Mutations at the interface between a nanobody and CheY

The target is the chemotaxis protein CheY from Azospirillaceae: MPVAESVRVICVDDQESMLRLHRYAFAQLGIKMVTECTSAAAALEAVRSSDFHLMTLDWNMPGTDGLTLFKMLRGNPKTAKLPIVMVTGNAEEHSVKTAIAAGVRLFLKKPVAVKDLKIRVEAAIGKLT

The starting nanobody, numbered sequentially along its chain, is: QVQLQESGGGLVQPGGSLRLSCAASGDISGVLRVGWYRQAPGHQRELVAVKIEDVGAFYTESVKGRFTISRDNARKMVYLQMNSLKPEDTAVYYCNAVKIRPRGYSIDADNYWGQGTQVTVSS

The two are predicted to dock like this:
């Protein structure tokens, strides 16, 4: 059972206001070590230089979008097993089918509610203590 | 661990309706995604509908507006309401449940499938 204070998460969303909401939601779960990235490039650098227990990954981002970043992370041995929660605002049927086919297993709908986040975090890393 | 059994298939005329049921047994905690797939003769199994807990329901284009997936966690049931049926909907329909569990530094996703139920829409 992981201790929430020891959990390291990375949040990727091009909107800083969304990242602040995610940090707040994680803090309510006792998770204080939150790295925020506003682009796929920033996320790739962060995972290269540090280890994380979980990523939340916004689907719609300019440039390299969330599904493309997901595939890149799965192709890299260091991050291939990193639990990733795909965060979506208004997902379309084609996009969801494509994400499922690519191996996305955990989804979260915006706006991120603490209750829904907790369910995905605990499915990914176990019950928090 | 999770066992799925479909029912409610049958023969129906075009324009008719059927409701498929999928009864789950065992421990369904951690099942965050349920779905219906179908396989017609000579084709690969294809996704028809998926319901992702707390996110929504999503459908393949050819059934959107006609089919509705729903889930009753208290009864451990998954349903597919099929309206305005067409001959091209003829297939074996399979219920799917995906259970997510942590495994060390990663996650496991266990896929469970039913045996299938035949739906035949004949002119």
């Amino acid at each position: 059972m992981p201790v929430a204070e020891s959990v390291r998460v990375i949040c990727v969303d091009d909107q800083e206001s969304m990242l602040r909401l995610h940090r707040y939601a994680f803090a309510q779960l006792g998770i204080k070590m939150v790295t925020e990235c506003t682009s796929a490039a920033a996320a790739l650098e962060a995972v290269r230089s540090s280890d994380f227990h979980l990523m939340t990954l916004d689907w719609n981002m300019p440039g390299t979008d969330g599904l493309t970043l997901f595939k890149m992370l799965r192709g890299n041995p260091k991050t291939a097993k990193l639990p990733i929660v795909m965060v979506t605002g208004n997902a379309e049927e084609h996009s969801v089918k494509t994400a499922i086919a690519a191996g996305v297993r955990l989804f979260l709908k915006k706006p991120v509610a603490v209750k829904d986040l907790k369910i995905r975090v605990e499915a990914a890393i176990g019950k928090l203590t | 661990q999770v066992q799925l059994q479909e029912s409610g298939g049958g023969l129906v005329q075009p324009g008719g309706s059927l409701r498929l049921s999928c009864a789950a047994s065992g421990d369904i905690s951690g099942v965050l995604r349920v779905g219906w797939y179908r396989q017609a003769p000579g084709h690969q199994r294809e996704l028809v509908a998926v319901k992702i807990e707390d996110v929504g329901a999503f459908y393949t284009e050819s059934v959107k507006g006609r089919f509705t997936i729903s889930r009753d966690n208290a009864r451990k049931m998954v349903y597919l309401q099929m309206n305005s049926l067409k001959p091209e909907d003829t297939a074996v329909y399979y219920c799917n449940a995906v259970k997510i569990r942590p495994r060390g530094y990663s996650i496991d996703a266990d896929n469970y499938w039913g045996q299938g139920t035949q739906v035949t829409v004949s002119s």

All structures and outcomes here are computed, so each verdict reflects a prediction and not a measured affinity.

The first mutant combines R33I and I100L, and predicted affinity decreases relative to the starting design. In CDR1, I33 lies against target R105 and F107, whereas the arginine met target I100. In CDR3, L100 keeps target R105 and L106 but loses A123. Hydrogen bonds from binder T60 to target K97 and from binder I107 to target R105 also disappear, which may outweigh the new packing.

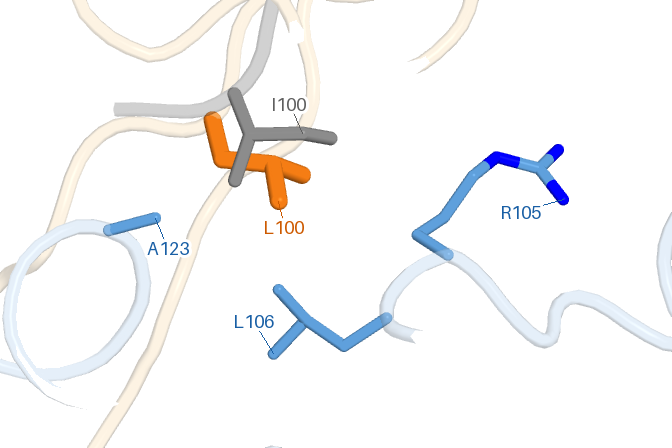
I100L beside target R105, L106 and A123, with the old side chain gray, the new one orange and target residues blue. Each close-up shows one of several predicted models, with close polar atoms joined by dashes; the description keeps to bonds found in a majority of the models.

With L32F, R33K and Y59L, predicted binding is much weaker than for the starting design, and the mutant cannot be placed reliably. Binder L32 originally rests against target I119 and R33 against target I100, while Y59 only grazes target E93. Phenylalanine may be too bulky beside I119, although its effect is not isolated.

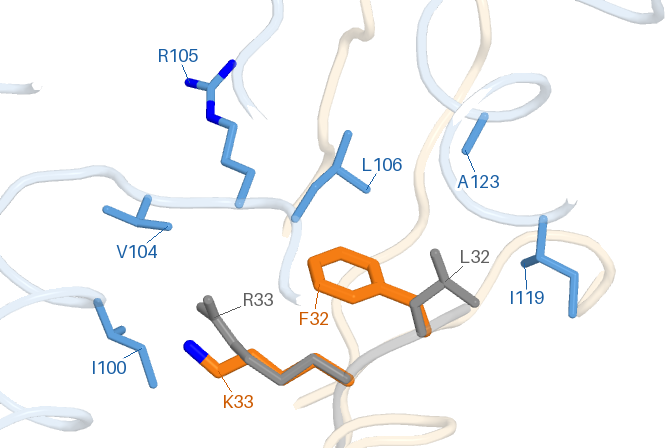
L32F and R33K laid onto the earlier pose, near target I100, I119 and A123.

F58I, R101M and I107V together make the modelled interface deteriorate sharply, leaving no dependable pose. In the starting design, F58 in CDR2 covers target A91, E93 and V96, and I107 in CDR3 meets target P83, R105, L106 and A124. Binder R101 hardly reaches the target, so shrinking the two hydrophobic side chains is the likelier cause.

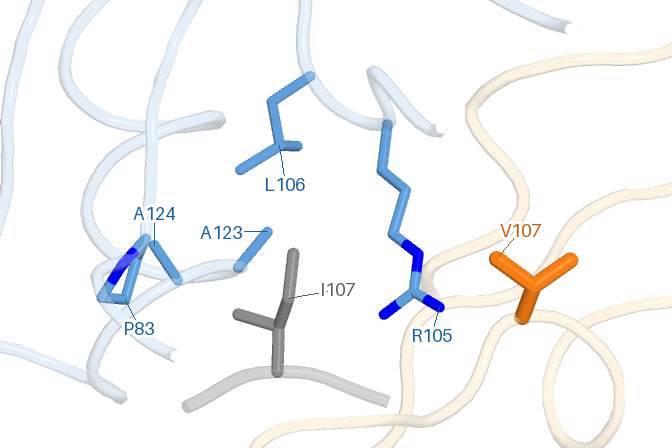
I107V laid onto the earlier pose, near target P83, R105, L106 and A124.

The mutant carrying R33E, Y59W and R101G is far inferior by the score, and its placement is uncertain. Of these binder positions, only 33 had a substantial contact, with target I100. A carboxylate may be poorly suited to that nonpolar neighbor, and glycine could loosen CDR3.

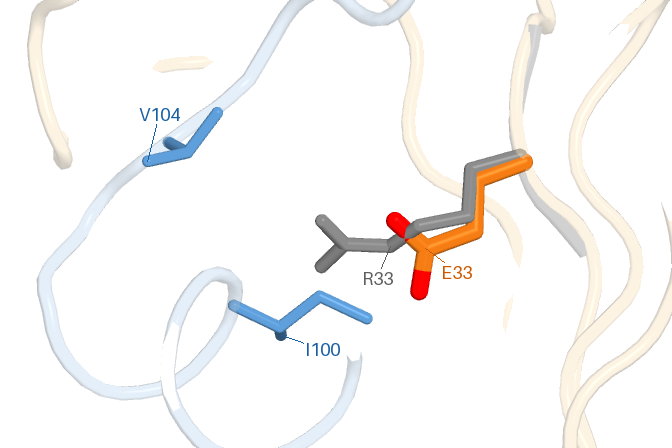
R33E laid onto the earlier pose, beside target I100 and V104.

Pairing D54G with I100L lowers predicted affinity. In CDR2, D54 forms a salt bridge with target R120 while sitting close to the like-charged target D116. Glycine removes both the attraction and the repulsion, and only brushes target K109 and R120. Binder L100 again loses target A123, and binder I107 loses packing with target R105 and L106, so the salt bridge cannot be singled out.

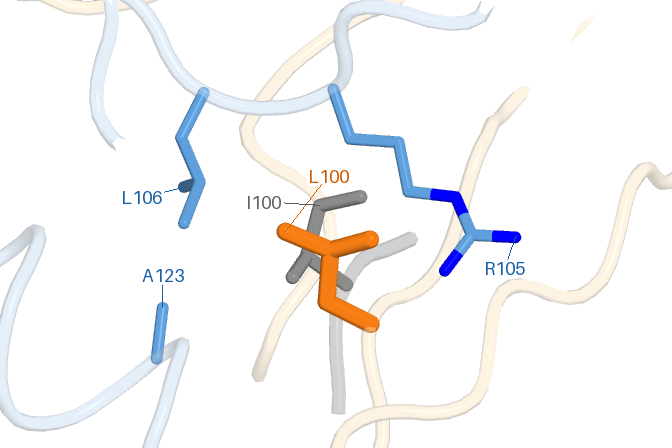
I100L beside target R105, L106 and A123.

Y105S and A109L, both in CDR3, give much weaker predicted binding and no trustworthy arrangement. Binder Y105 had only a glancing contact with target K81 and P83, while A109 sat against target R105. Leucine may crowd that spot, or the tyrosine may matter more than its contacts suggest.

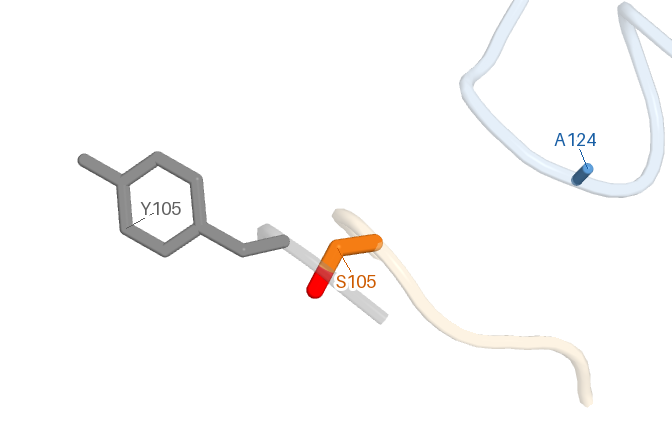
Y105S shown with target A124.

For V55P with Y105I, predicted affinity falls steeply and the binding mode is unresolved. V55 in CDR2 originally contacts F107 and L108 on a target strand. Proline restricts the backbone and could distort this loop, while the other mutation removes the aromatic ring from the edge of the interface.

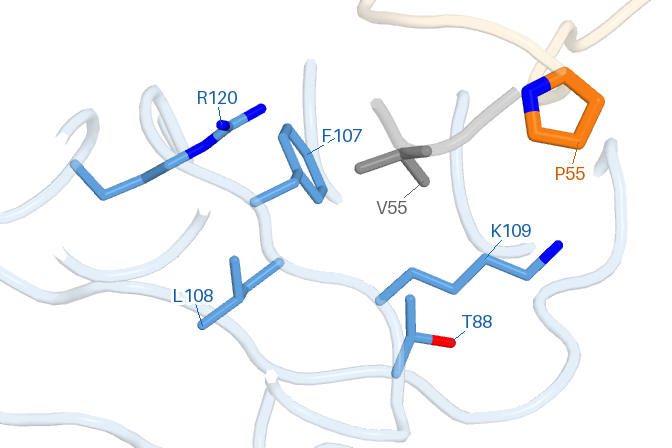
V55P laid onto the earlier pose, near target F107, L108 and K109.

The combination of R33S and S106T is also far inferior by the score, with no reliable pose. Serine is probably too short to reproduce the contact of binder R33 with target I100, and threonine adds a branch where binder S106 meets target K81. These modest contacts do not readily explain so large a loss.

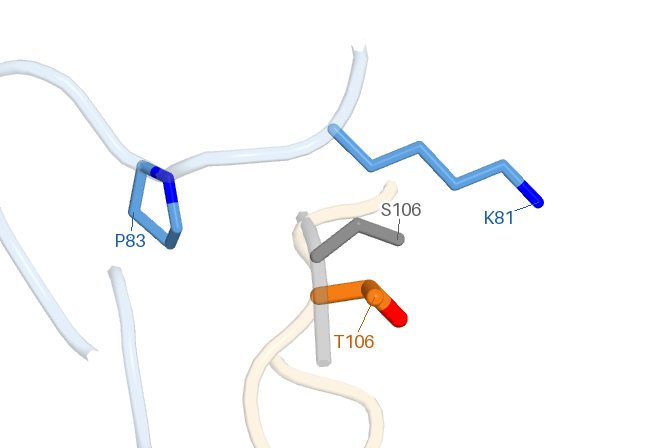
S106T beside target K81 and P83.

L32V, E53D and S106V weaken predicted binding greatly, and the model settles on no convincing complex. Valine shortens the binder side chain that reached target I119, and the mutation at 106 removes a hydroxyl near target K81. Binder E53 hydrogen-bonds to target R120 through a backbone group, so aspartate need not break that bond directly.

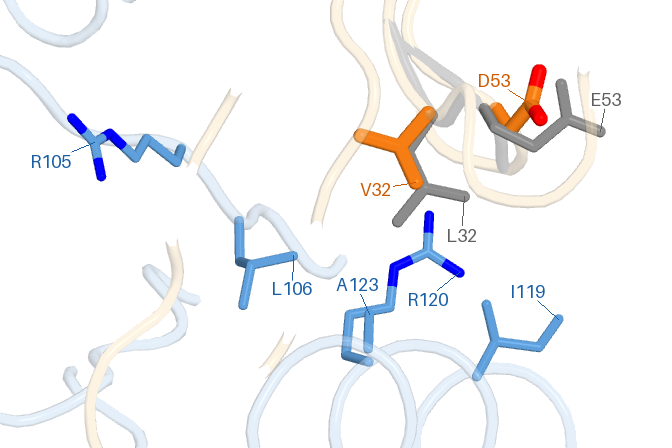
L32V and E53D laid onto the earlier pose, near target I119, R120 and A123.

With D54H and V55Y, the modelled interface deteriorates severely and its geometry becomes uncertain. Histidine gives up the negative charge that paired with target R120, and tyrosine puts a large ring where valine fitted against target F107 and L108. Lost attraction and crowding are both plausible causes.

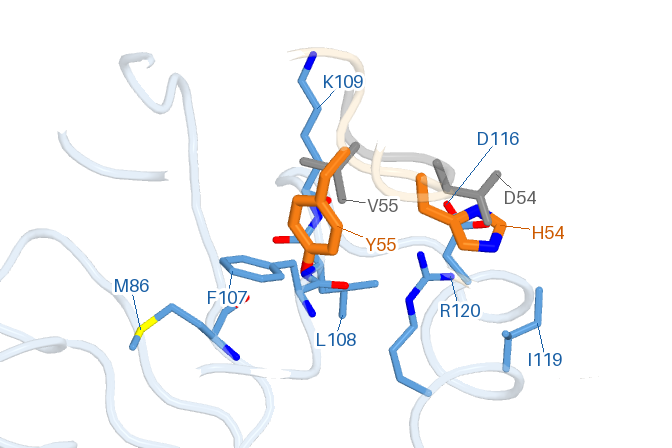
D54H and V55Y laid onto the earlier pose, near target F107, L108, D116 and R120.

R33I combined with I107Y increases predicted affinity greatly, making this mutant the best design so far. Binder I33 again trades target I100 for R105 and F107. Binder Y107 keeps the packing with target P83, R105, L106 and A124, though the backbone hydrogen bond to R105 is lost. Elsewhere, binder Y105 now reaches target P2 and H53 and D54 lies against target R120, while L32 and S106 lose their contacts. The broad ring at 107 may cover this largely nonpolar patch better, but neither mutation is tested alone. Both are carried forward.

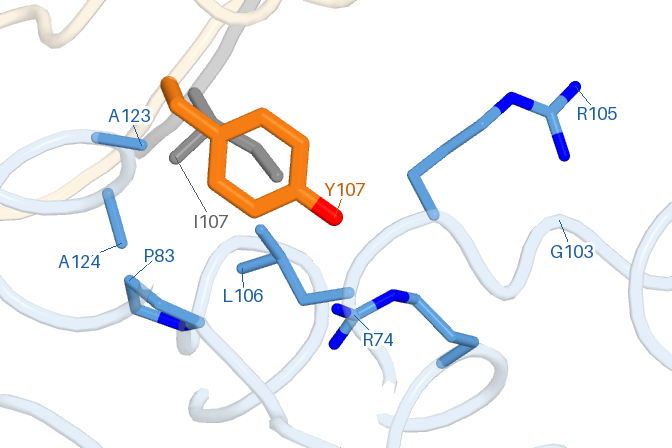
I107Y among target residues including P83, R105, L106 and A124.

Against this new design, I33L, I52V and Y107D make predicted binding much weaker. Binder L33 shifts from target R105 and F107 to target I100, whereas V52 preserves the isoleucine's contact with target F107. Binder D107 gains a salt bridge with target R74 but abandons the patch that tyrosine covered. The new charge pair seems a poor exchange for the lost packing.

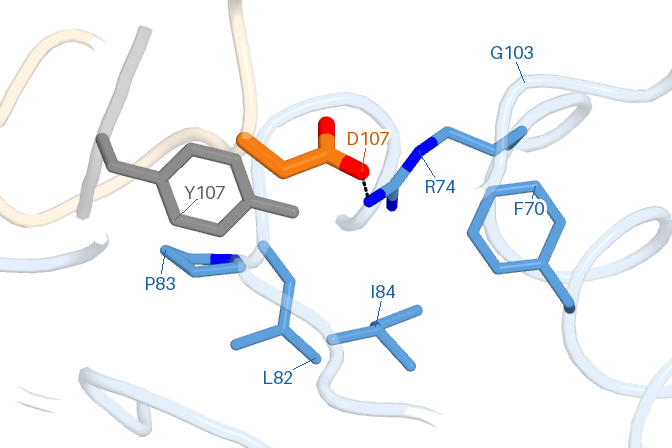
Y107D near target R74, P83 and I84, with the old binder laid onto the new pose.

Predicted affinity drops heavily with F58L, G104L and Y105D. Binder L58 keeps target E93 and V96 but exchanges A91 for K97. Binder L104 reaches target H53 and I125, where glycine made little contact, while D105 gives up the tyrosine's packing with target P2, H53 and I125. The added leucine apparently cannot compensate for removing the aromatic rings.

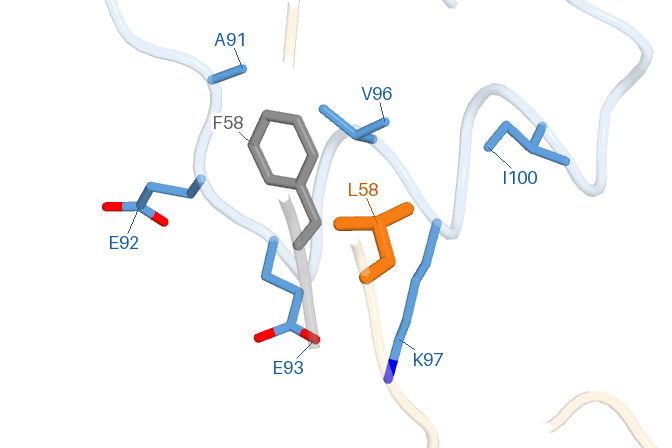
F58L beside target A91, E93, V96 and K97.

Y105A with Y107E causes a large deterioration in the modelled interface. Both tyrosines lay against the target, and neither replacement holds a lasting contact. Binder P102 also loses target A123. New contacts from binder L32 and V98 do not rescue the mutant, suggesting that the CDR3 rings together supply much of the packing.

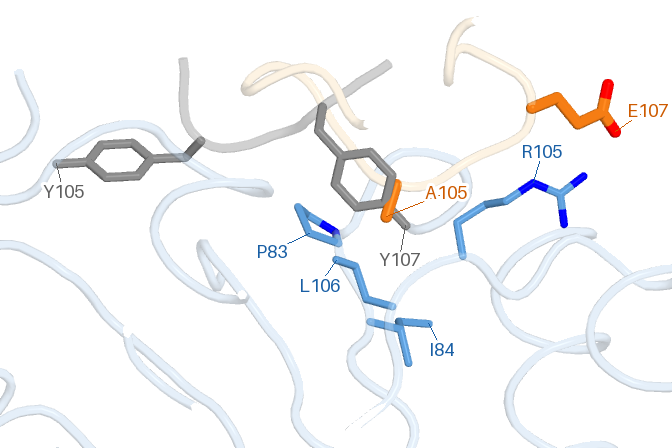
Y105A and Y107E near target P83, R105 and L106, with the old binder laid onto the new pose.

The mutant with I28T, G30N and I100L is superior by the score and becomes the best design so far, with all three mutations retained. Binder position 28 makes no persistent contact before or after. N30 in CDR1 reaches target A123, which glycine did not, and binder L32 regains target I119. Binder L100 keeps target L106 and A123, having lost the latter in the earlier I100L mutants. The added CDR1 contacts may explain the gain, and the value of L100 itself remains unclear.

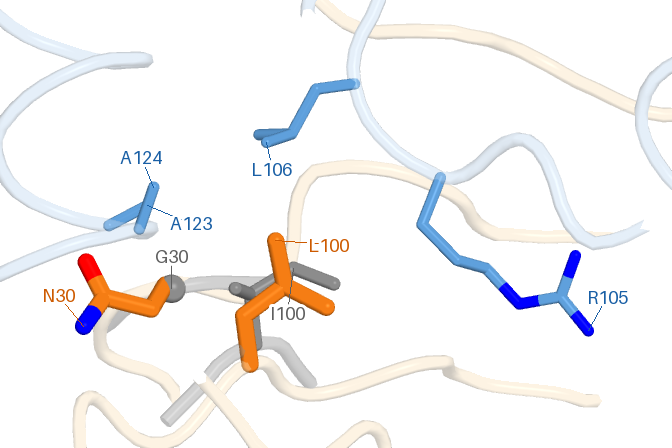
I100L and G30N near target R105, L106, A123 and A124.

Introducing V50D and V55A into that design weakens predicted binding drastically, and no credible pose emerges. Binder V50 rested against target I100, and V55 against target F107 and L108. Placing a charge at one hydrophobic contact and trimming the other probably undermines the fit of CDR2.

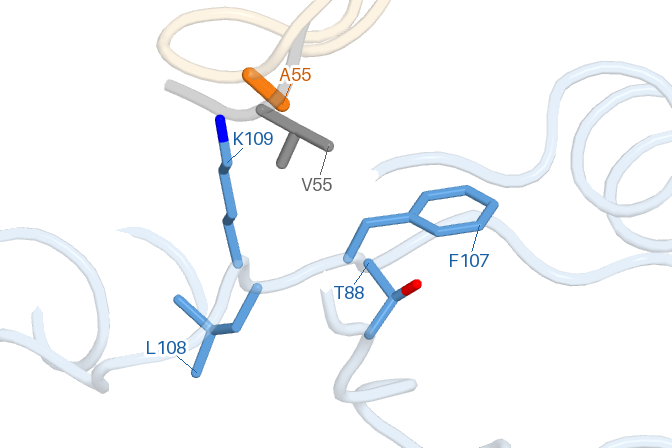
V55A laid onto the earlier pose, near target F107, L108 and K109.

V55I, F58M and Y105H yield a mutant far inferior by the score to the best design so far, with an uncertain orientation. Isoleucine adds bulk beside target F107 and L108, methionine replaces the ring over target A91, E93 and V96, and histidine offers a smaller ring to target P2, H53 and I125. That such conservative mutations fare so poorly together suggests that shape matters here.

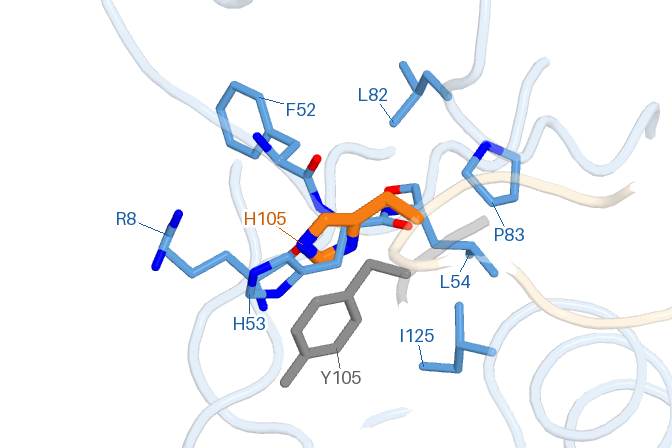
Y105H laid onto the earlier pose, near target H53, P83 and I125.

With D54K, F58L and Y105T, predicted affinity decreases sharply and the complex cannot be modelled with confidence. Lysine puts a positive charge where aspartate paired with target R120, and any attraction to target D116 appears insufficient. The other mutations again remove the binder rings that met target V96 and I125, so charge reversal may be only part of the cause.

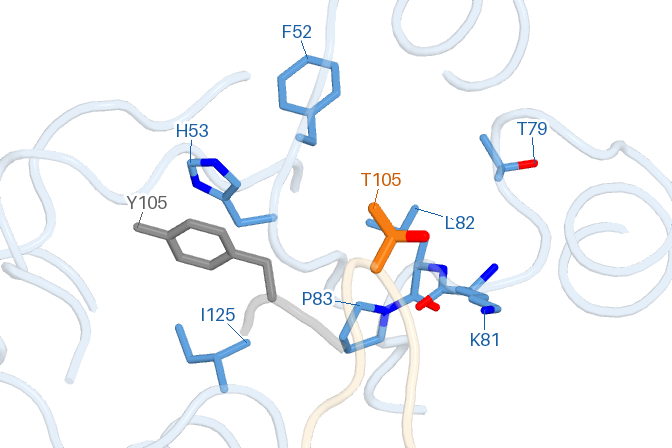
Y105T laid onto the earlier pose, near target H53, P83 and I125.

The best design overall carries I28T, G30N, R33I, I100L and I107Y. Its interface is confidently modelled, and its predicted binding is much stronger than that of the starting design.

Its sequence is: QVQLQESGGGLVQPGGSLRLSCAASGDTSNVLIVGWYRQAPGHQRELVAVKIEDVGAFYTESVKGRFTISRDNARKMVYLQMNSLKPEDTAVYYCNAVKLRPRGYSYDADNYWGQGTQVTVSS

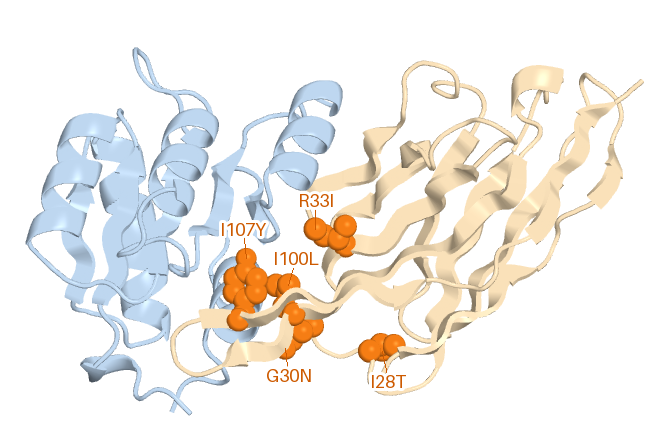
The whole final complex, with the target pale blue, the binder pale orange and side chains that differ from the start as orange spheres.

The predictions favor a binder that covers the target strand around L106 to L108 and the neighboring helices with well-fitted hydrophobic side chains. In CDR3, they favor tyrosine at 107 over target P83, R105, L106 and A124, and tyrosine at 105 against target P2, H53 and I125, with binder L100 and P102 along the target's C-terminal end. Aliphatic residues at binder positions 33, 52 and 55 surround target F107, while binder L32 meets target I119, V50 meets target I100, and the ring of F58 covers target A91, E93 and V96. Binder N30 adds a contact with target A123, and salt bridges join binder D54 to target R120 and binder K64 to target E93.

The same predictions argue against placing acidic residues on these hydrophobic patches, replacing the rings at binder positions 58, 105 and 107, reshaping V55, or removing the negative charge at 54. Because every mutant carries several mutations, these preferences are inferred from combinations and remain unproven for any single position.